The target was a DUF2007 domain-containing protein from Pseudomonas: MYTLLEFKDEALATYLNSALRRHGLDSDVISLGVDPQGLPIFTIICLRISQLTLARHLIYSSRSFIVDLEAEAASKLLAIRRQHRQALLGRLTSPPALWFSAVALTIAALGYWFEW

The starting design was an 87-residue minibinder: GSVTVEEDGNTIRVTAIDDDGEQIIVEATGEFDDDEPYPADLVAFDKNGNPIAKILEPSDYTRKEAIERAIEFALWVLERIKRLKAQ

A model of the two together, with the target as the first chain:
């Protein structure tokens, strides 16, 4: 069982799970309430490791998936996609990533200049 | 850690205990046949018998599938609770 998304709203989680299943994903929704007085968390899981790439594509990239959704669910998923892109950009602009990119460009420039 | 599986009539019970003594009990309730899949409800309990998680959209399971899913669910709940307590 592989966690894909988590929500506080049961209706949203079950709606998105049904949409994922329509697109061929073997998925379930788990209600997790660790405290009887706490609000439950609704987790969409992927049942098959072989489908994780499909699951991530549907959630973060697929246009056909997003246009299949009702407006409220589509809006929430677009917000999740925006946050995901922002997290990826943070990693790509990190000091280590910038150093690796600068080193690679320098090696390429040196190779070109010296005809390596 | 350990995982034990018990079957009692129309209930499959899975007990998972990690090395820290955290315990989860999953009960899969339904009809179990070796060949034909039937619907089953999967609910996870803490050591005190309080329901703490469940699968909201139960699938149809053969006996073997219900056992396998109950084990996976118990381990997933165990890991998830440990992660939440570490926050």

The site had two main parts. The binder's fifth strand and following loop paired, backbone to backbone, with target Val29, Ser31 and Gly33. Its first helix covered a hydrophobic patch formed by target Met1, Ile30, Leu32, Ile45 and Leu47. Nearby lay the target's charged Arg21, Asp26 and Asp28.

All structures, and all gains or losses in binding, were computed rather than measured. Each round modified the best design so far, the incumbent; substitutions always refer to the binder.

## Round 1: Leu56Thr, Tyr61Leu, Arg69Val

Binder Leu56 lay against target Glu10, Val29, Ser31 and Phe42, Tyr61 grazed target Asp28, and Arg69 covered target Met1 and Leu47. Together, the substitutions were predicted to destabilize the complex. Thr56 kept the backbone pairing, but packing diminished at all three positions, leaving the responsible change unclear.

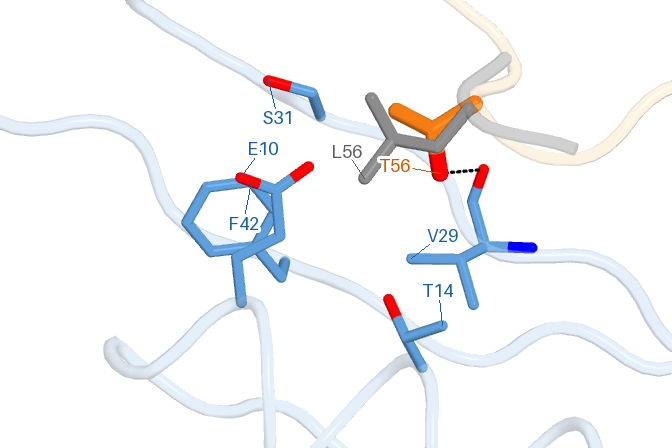
Leu56Thr (old side chain gray, new orange) with target Glu10, Val29, Ser31 and Phe42 (blue). Throughout, dashed lines are the polar contacts of just the one model drawn; some don't hold up in repeat predictions, and the text doesn't count them.

## Round 2: Glu57His

Binder Glu57, in the loop, hydrogen-bonded to target Asn17. Histidine left predicted binding about the same and was not kept. It touched target Thr14 while its backbone bonded to target Arg21, apparently an even trade.

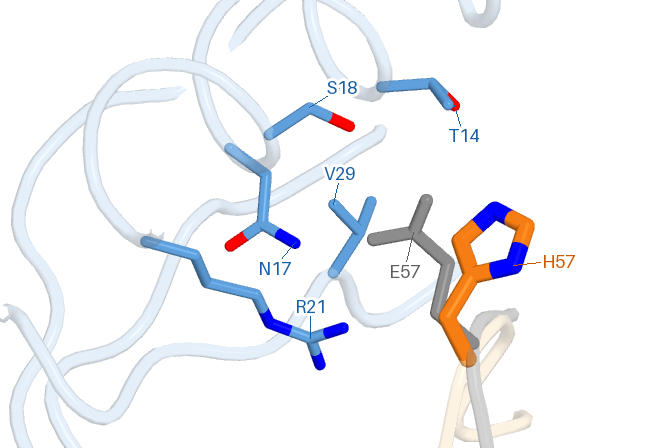
Glu57His with target Thr14, Asn17 and Arg21.

## Round 3: Ser59Arg

On the binder's sixth strand, Ser59 scarcely reached target Arg21 and Asp28. The variant was predicted to bind more tightly and became the incumbent. Arg59 formed salt bridges with target Asp26 and Asp28 and a hydrogen bond to the target's Ser27 backbone. Reaching both carboxylates probably outweighed repulsion from target Arg21.

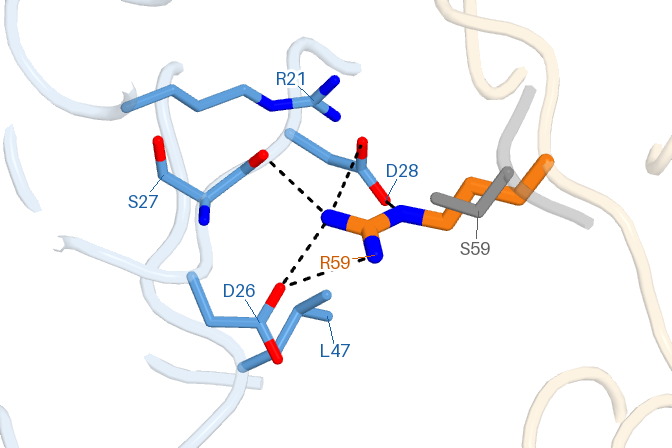
Ser59Arg with target Arg21, Asp26, Ser27 and Asp28.

## Round 4: Leu42Ile, Arg59Ser, Glu72Asp

Binder Leu42 had no lasting target contact, Arg59 held the target aspartates, and Glu72 rested on target Met1. This combination was predicted to bind more weakly. Ile42 remained uninvolved and Asp72 still touched Met1, but Ser59 lost the salt bridges. Undoing the previous gain was the likeliest cause.

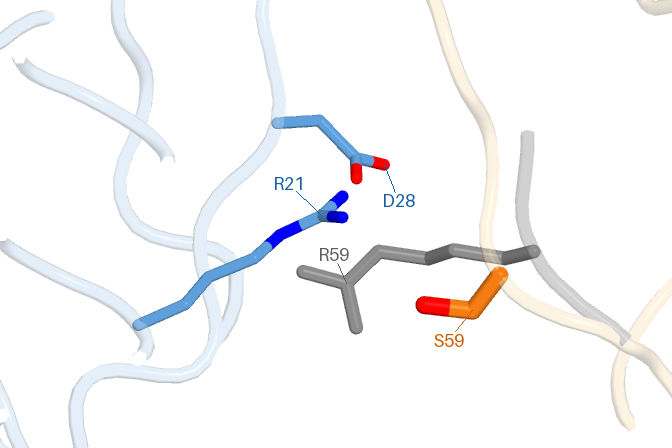
Arg59Ser with target Arg21 and Asp28, the old binder superimposed on the new pose.

## Round 5: Leu56Trp

Binder Leu56 sat among target Glu10, Val29, Ser31 and Phe42. Tryptophan was predicted to destabilize the complex greatly. It kept the same partners and backbone bond, although binder Leu84 lost contact with target Val34. The indole may have been too bulky, but the contacts hardly explained so large a loss.

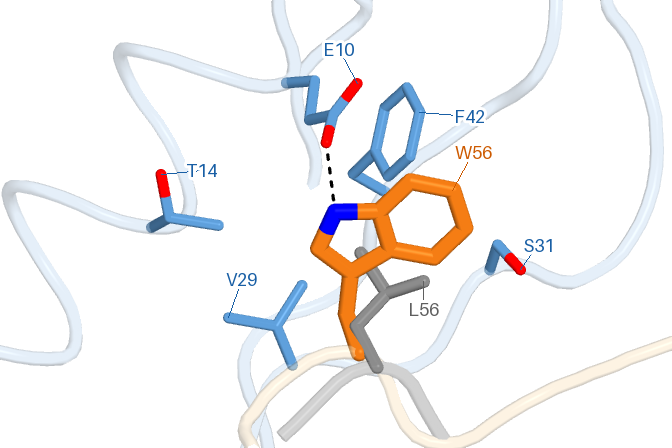
Leu56Trp with target Glu10, Val29, Ser31 and Phe42.

## Round 6: Ile55Leu, Phe73Tyr, Ile81Leu

Binder Ile55 touched target Asp28 from the pairing strand; on the helix, Phe73 covered target Met1 and Ile30, and Ile81 brushed target Val34. Much weaker binding was predicted. Leu55 and Tyr73 retained their partners, while Leu81 lost its marginal contact. A hydroxyl in hydrophobic surroundings could have been costly, but the contacts offered no clear explanation.

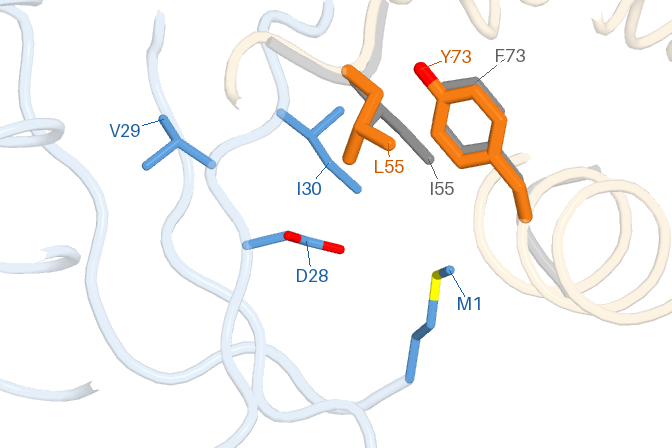
Ile55Leu and Phe73Tyr with target Met1, Asp28 and Ile30.

## Round 7: Leu56Asn, Arg69Ile, Trp76Leu

Binder Trp76 spanned target Met1, Ile30, Leu32, Thr43 and Ile45 and hydrogen-bonded to target Thr3. Binder Leu56 paired with target Val29, and Arg69 lay on target Met1 and Leu47. Replacing all three was predicted to destabilize the complex severely. Leu76 reached only Met1, Ile69 made glancing contacts, and Asn56 traded packing for hydrogen bonding. The binder shifted and lost its backbone bonds to target Ser31 and Gly33. Removing the broad indole plausibly contributed, though it was never tested alone.

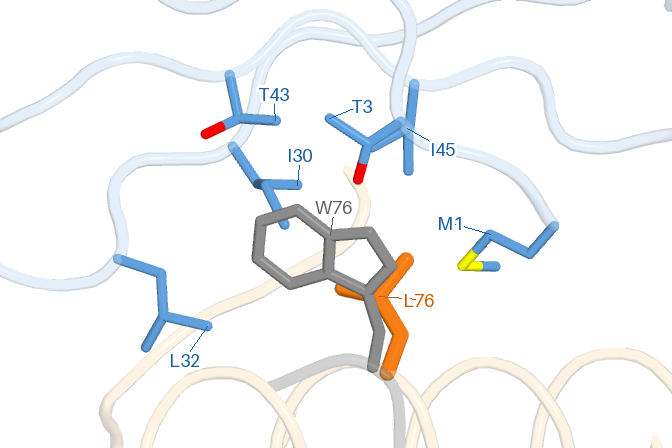
Trp76Leu with target Met1, Thr3, Ile30, Leu32, Thr43 and Ile45.

## Round 8: Ala53Met, Arg59His, Arg80Val

Binder Ala53 and Arg80 both touched target Leu32; Arg80 also formed a salt bridge with target Glu6, as Arg59 did with the target aspartates. The variant was predicted to bind far more weakly. It could not be placed reliably, so its contacts were unknown. Crowding at position 53 and lost charge pairing were both possible causes.

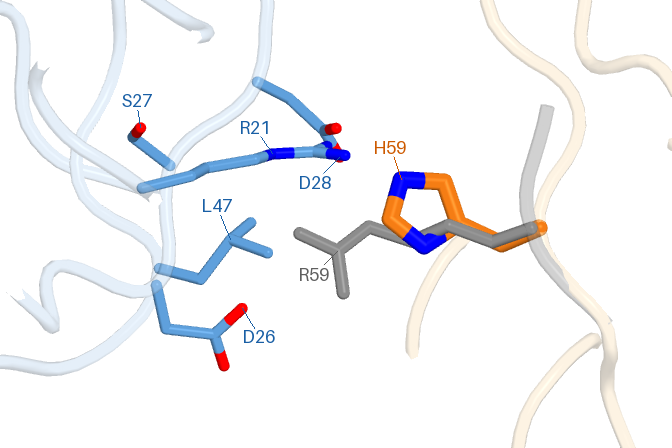
Arg59His with target Arg21, Asp26 and Asp28, the variant superimposed on the earlier pose.

## Round 9: Leu56Val, Arg59Leu, Arg80Met

Binder Leu56 reached target Glu10 and Phe42, while both arginines engaged target carboxylates. The prediction was a less stable complex. Val56 fell short of Glu10 and Phe42, Leu59 lay against target Arg21, Asp26 and Leu47, and Met80 retained target Leu32. Nonpolar contact at 59 probably replaced the salt bridges poorly, although the effects were not separable.

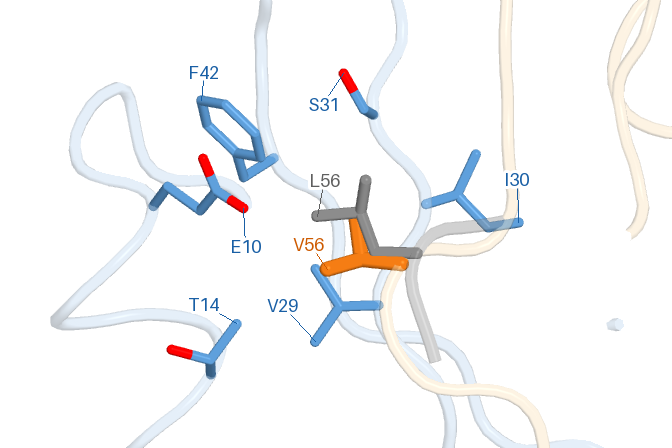
Leu56Val with target Glu10, Val29, Ser31 and Phe42.

## Round 10: Glu57Asp

In the incumbent, Glu57 formed a salt bridge with target Arg21, close to the like charge of target Asp28. Shortening it made little predicted difference, and glutamate stayed. Asp57 added a hydrogen bond to target Asn17 but kept both the attraction and the repulsion, which probably explained the tie.

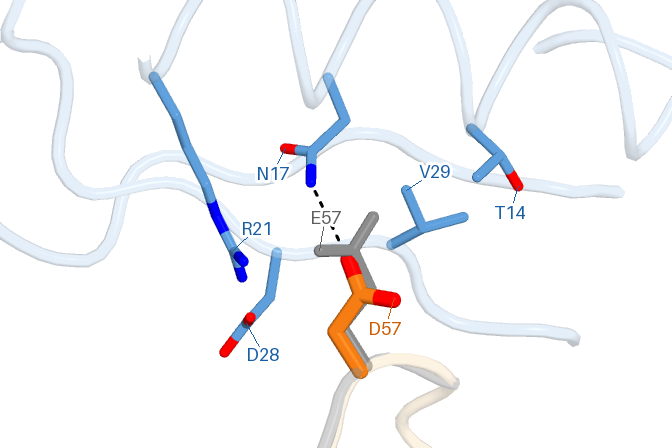
Glu57Asp with target Asn17, Arg21 and Asp28.

## Round 11: Ala53Ile

Binder Ala53 met target Leu32 from the pairing strand. Isoleucine was predicted to destabilize the complex greatly. It still touched Leu32, but binder Ile52 lost its backbone bond to target Gly33, and binder Trp76 lost target Thr3 and Thr43. The branched side chain seemingly wedged apart surfaces that a methyl group had allowed to close.

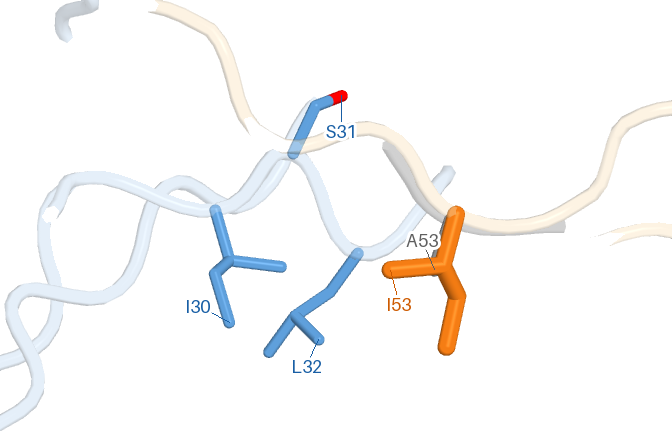
Ala53Ile with target Ile30, Ser31 and Leu32.

## Round 12: Leu56Ser

Binder Leu56 still contacted target Glu10, Val29, Ser31 and Phe42. With serine, the design was predicted to bind more weakly. Ser56 kept the pairing and added a hydrogen bond to the Val29 backbone, but packed only against that residue. The extra bond apparently could not offset so much lost surface.

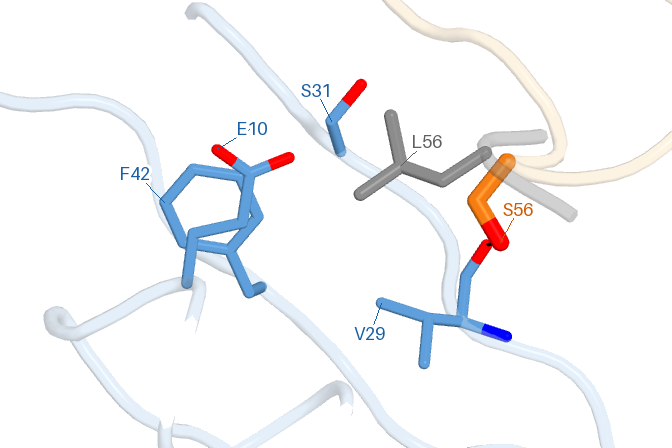
Leu56Ser with target Glu10, Val29, Ser31 and Phe42.

## Round 13: Leu56Thr

The same leucine, with the same partners, now became threonine without accompanying changes. Predicted binding was essentially preserved, and the incumbent kept leucine. Thr56 hydrogen-bonded as serine had but also retained target Ser31, perhaps through its methyl group. Reaching target Glu10 and Phe42 thus seemed dispensable, and the loss in round 1 more likely involved Tyr61Leu or Arg69Val.

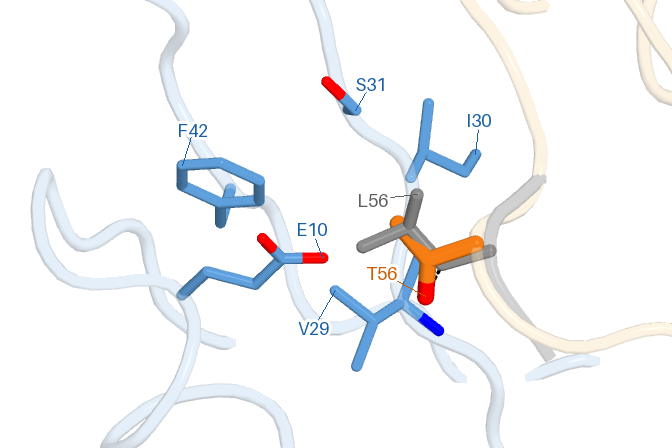
Leu56Thr with target Glu10, Val29, Ser31 and Phe42.

## Round 14: Ile55Met

Binder Ile55 leaned only on target Asp28. Methionine was predicted to stabilize the complex and was carried forward. It kept Asp28 and reached target Met1. Binder Glu57 also gained packing and a backbone hydrogen bond with Asp28, and binder Glu72 bonded to the Met1 backbone. A longer, unbranched chain probably let this region settle more closely.

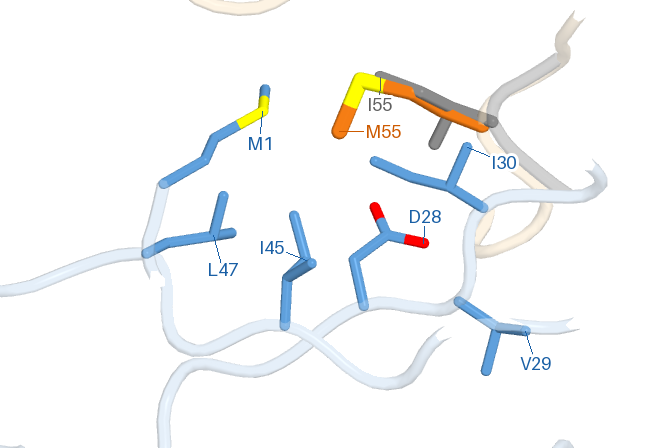
Ile55Met with target Met1, Asp28 and Ile30.

## Round 15: Ile52Val

Binder Ile52 paired with target Gly33 and touched target Val34. No appreciable change in binding was predicted, so isoleucine remained. Valine made both contacts, suggesting that the extra carbon contributed little.

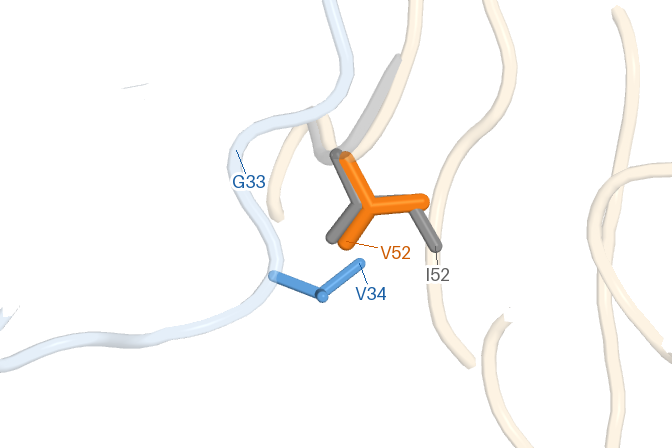
Ile52Val with target Gly33 and Val34.

## Round 16: Glu57His, Glu72Asp, Arg80Tyr

Binder Glu57 engaged target Asn17 and Asp28, Glu72 bonded to target Met1, and Arg80 contacted target Glu6 and Leu32. This variant was predicted to bind more tightly, and all three substitutions entered the incumbent. His57 exchanged Asn17 for packing and a hydrogen bond with target Arg21, while keeping Asp28. Asp72 and Tyr80 retained their packing but lost their polar bonds, and binder Ile52 lost its bond to target Gly33. Less negative charge near Asp28, or a ring over Leu32, might have helped. No single substitution could be credited, and Glu57His alone had earlier been neutral.

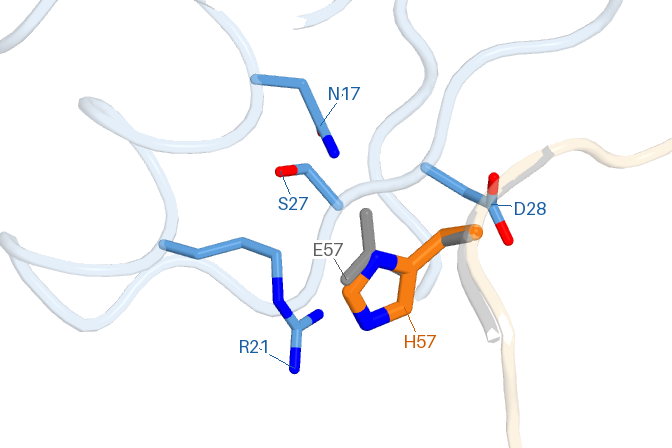
Glu57His with target Asn17, Arg21 and Asp28.

## Round 17: Phe73Ile

Binder Phe73 lay across target Met1 and Ile30. Isoleucine was predicted to destabilize the complex. It reached only Met1, which binder Arg69 no longer touched. Binder Met55 picked up Ile30, but apparently could not replace the ring's coverage.

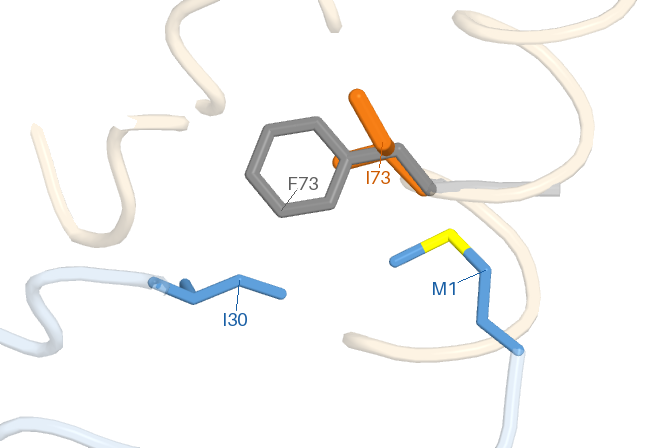
Phe73Ile with target Met1 and Ile30.

## What the predictions favored

The best design, from round 16, carried Ile55Met, Glu57His, Ser59Arg, Glu72Asp and Arg80Tyr. Its interface was confidently modelled, and it was predicted to bind far more tightly than the start.

Its sequence was: GSVTVEEDGNTIRVTAIDDDGEQIIVEATGEFDDDEPYPADLVAFDKNGNPIAKMLHPRDYTRKEAIERAIDFALWVLEYIKRLKAQ

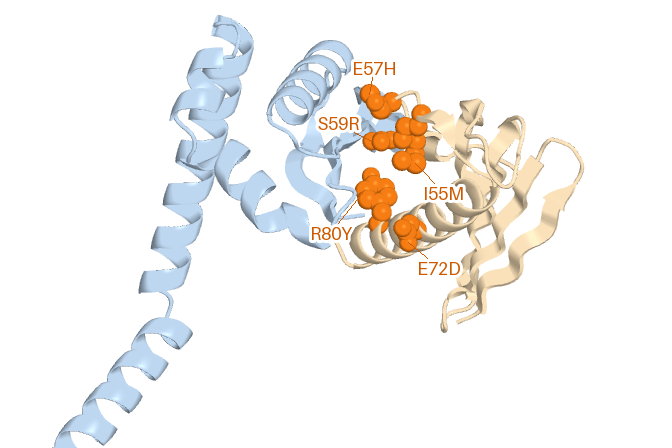
The final complex, with the target pale blue, the binder pale orange and the substituted side chains as orange spheres.

The predictions favored backbone pairing of binder Lys54 and Leu56 with target Ser31 and Val29. Along that binder segment, they preferred small alanine at 53, flexible methionine at 55, and medium-sized leucine or threonine at 56. Arginine at 59 suited the target's acidic edge, with its salt bridge to target Asp26 persisting in the final model.

On the binder helix, they favored aromatic Phe73 and Trp76 over the hydrophobic patch, flanked by the long Arg69 and by Tyr80, although evidence for the last three came only from contacts and combined substitutions. Binder positions 52 and 57 tolerated the alternatives tried.

The clearest things to avoid were bulky isoleucine at 53, very large or very small residues at 56, and loss of the ring at 73. Every combination that removed Arg59 was also predicted to bind more weakly.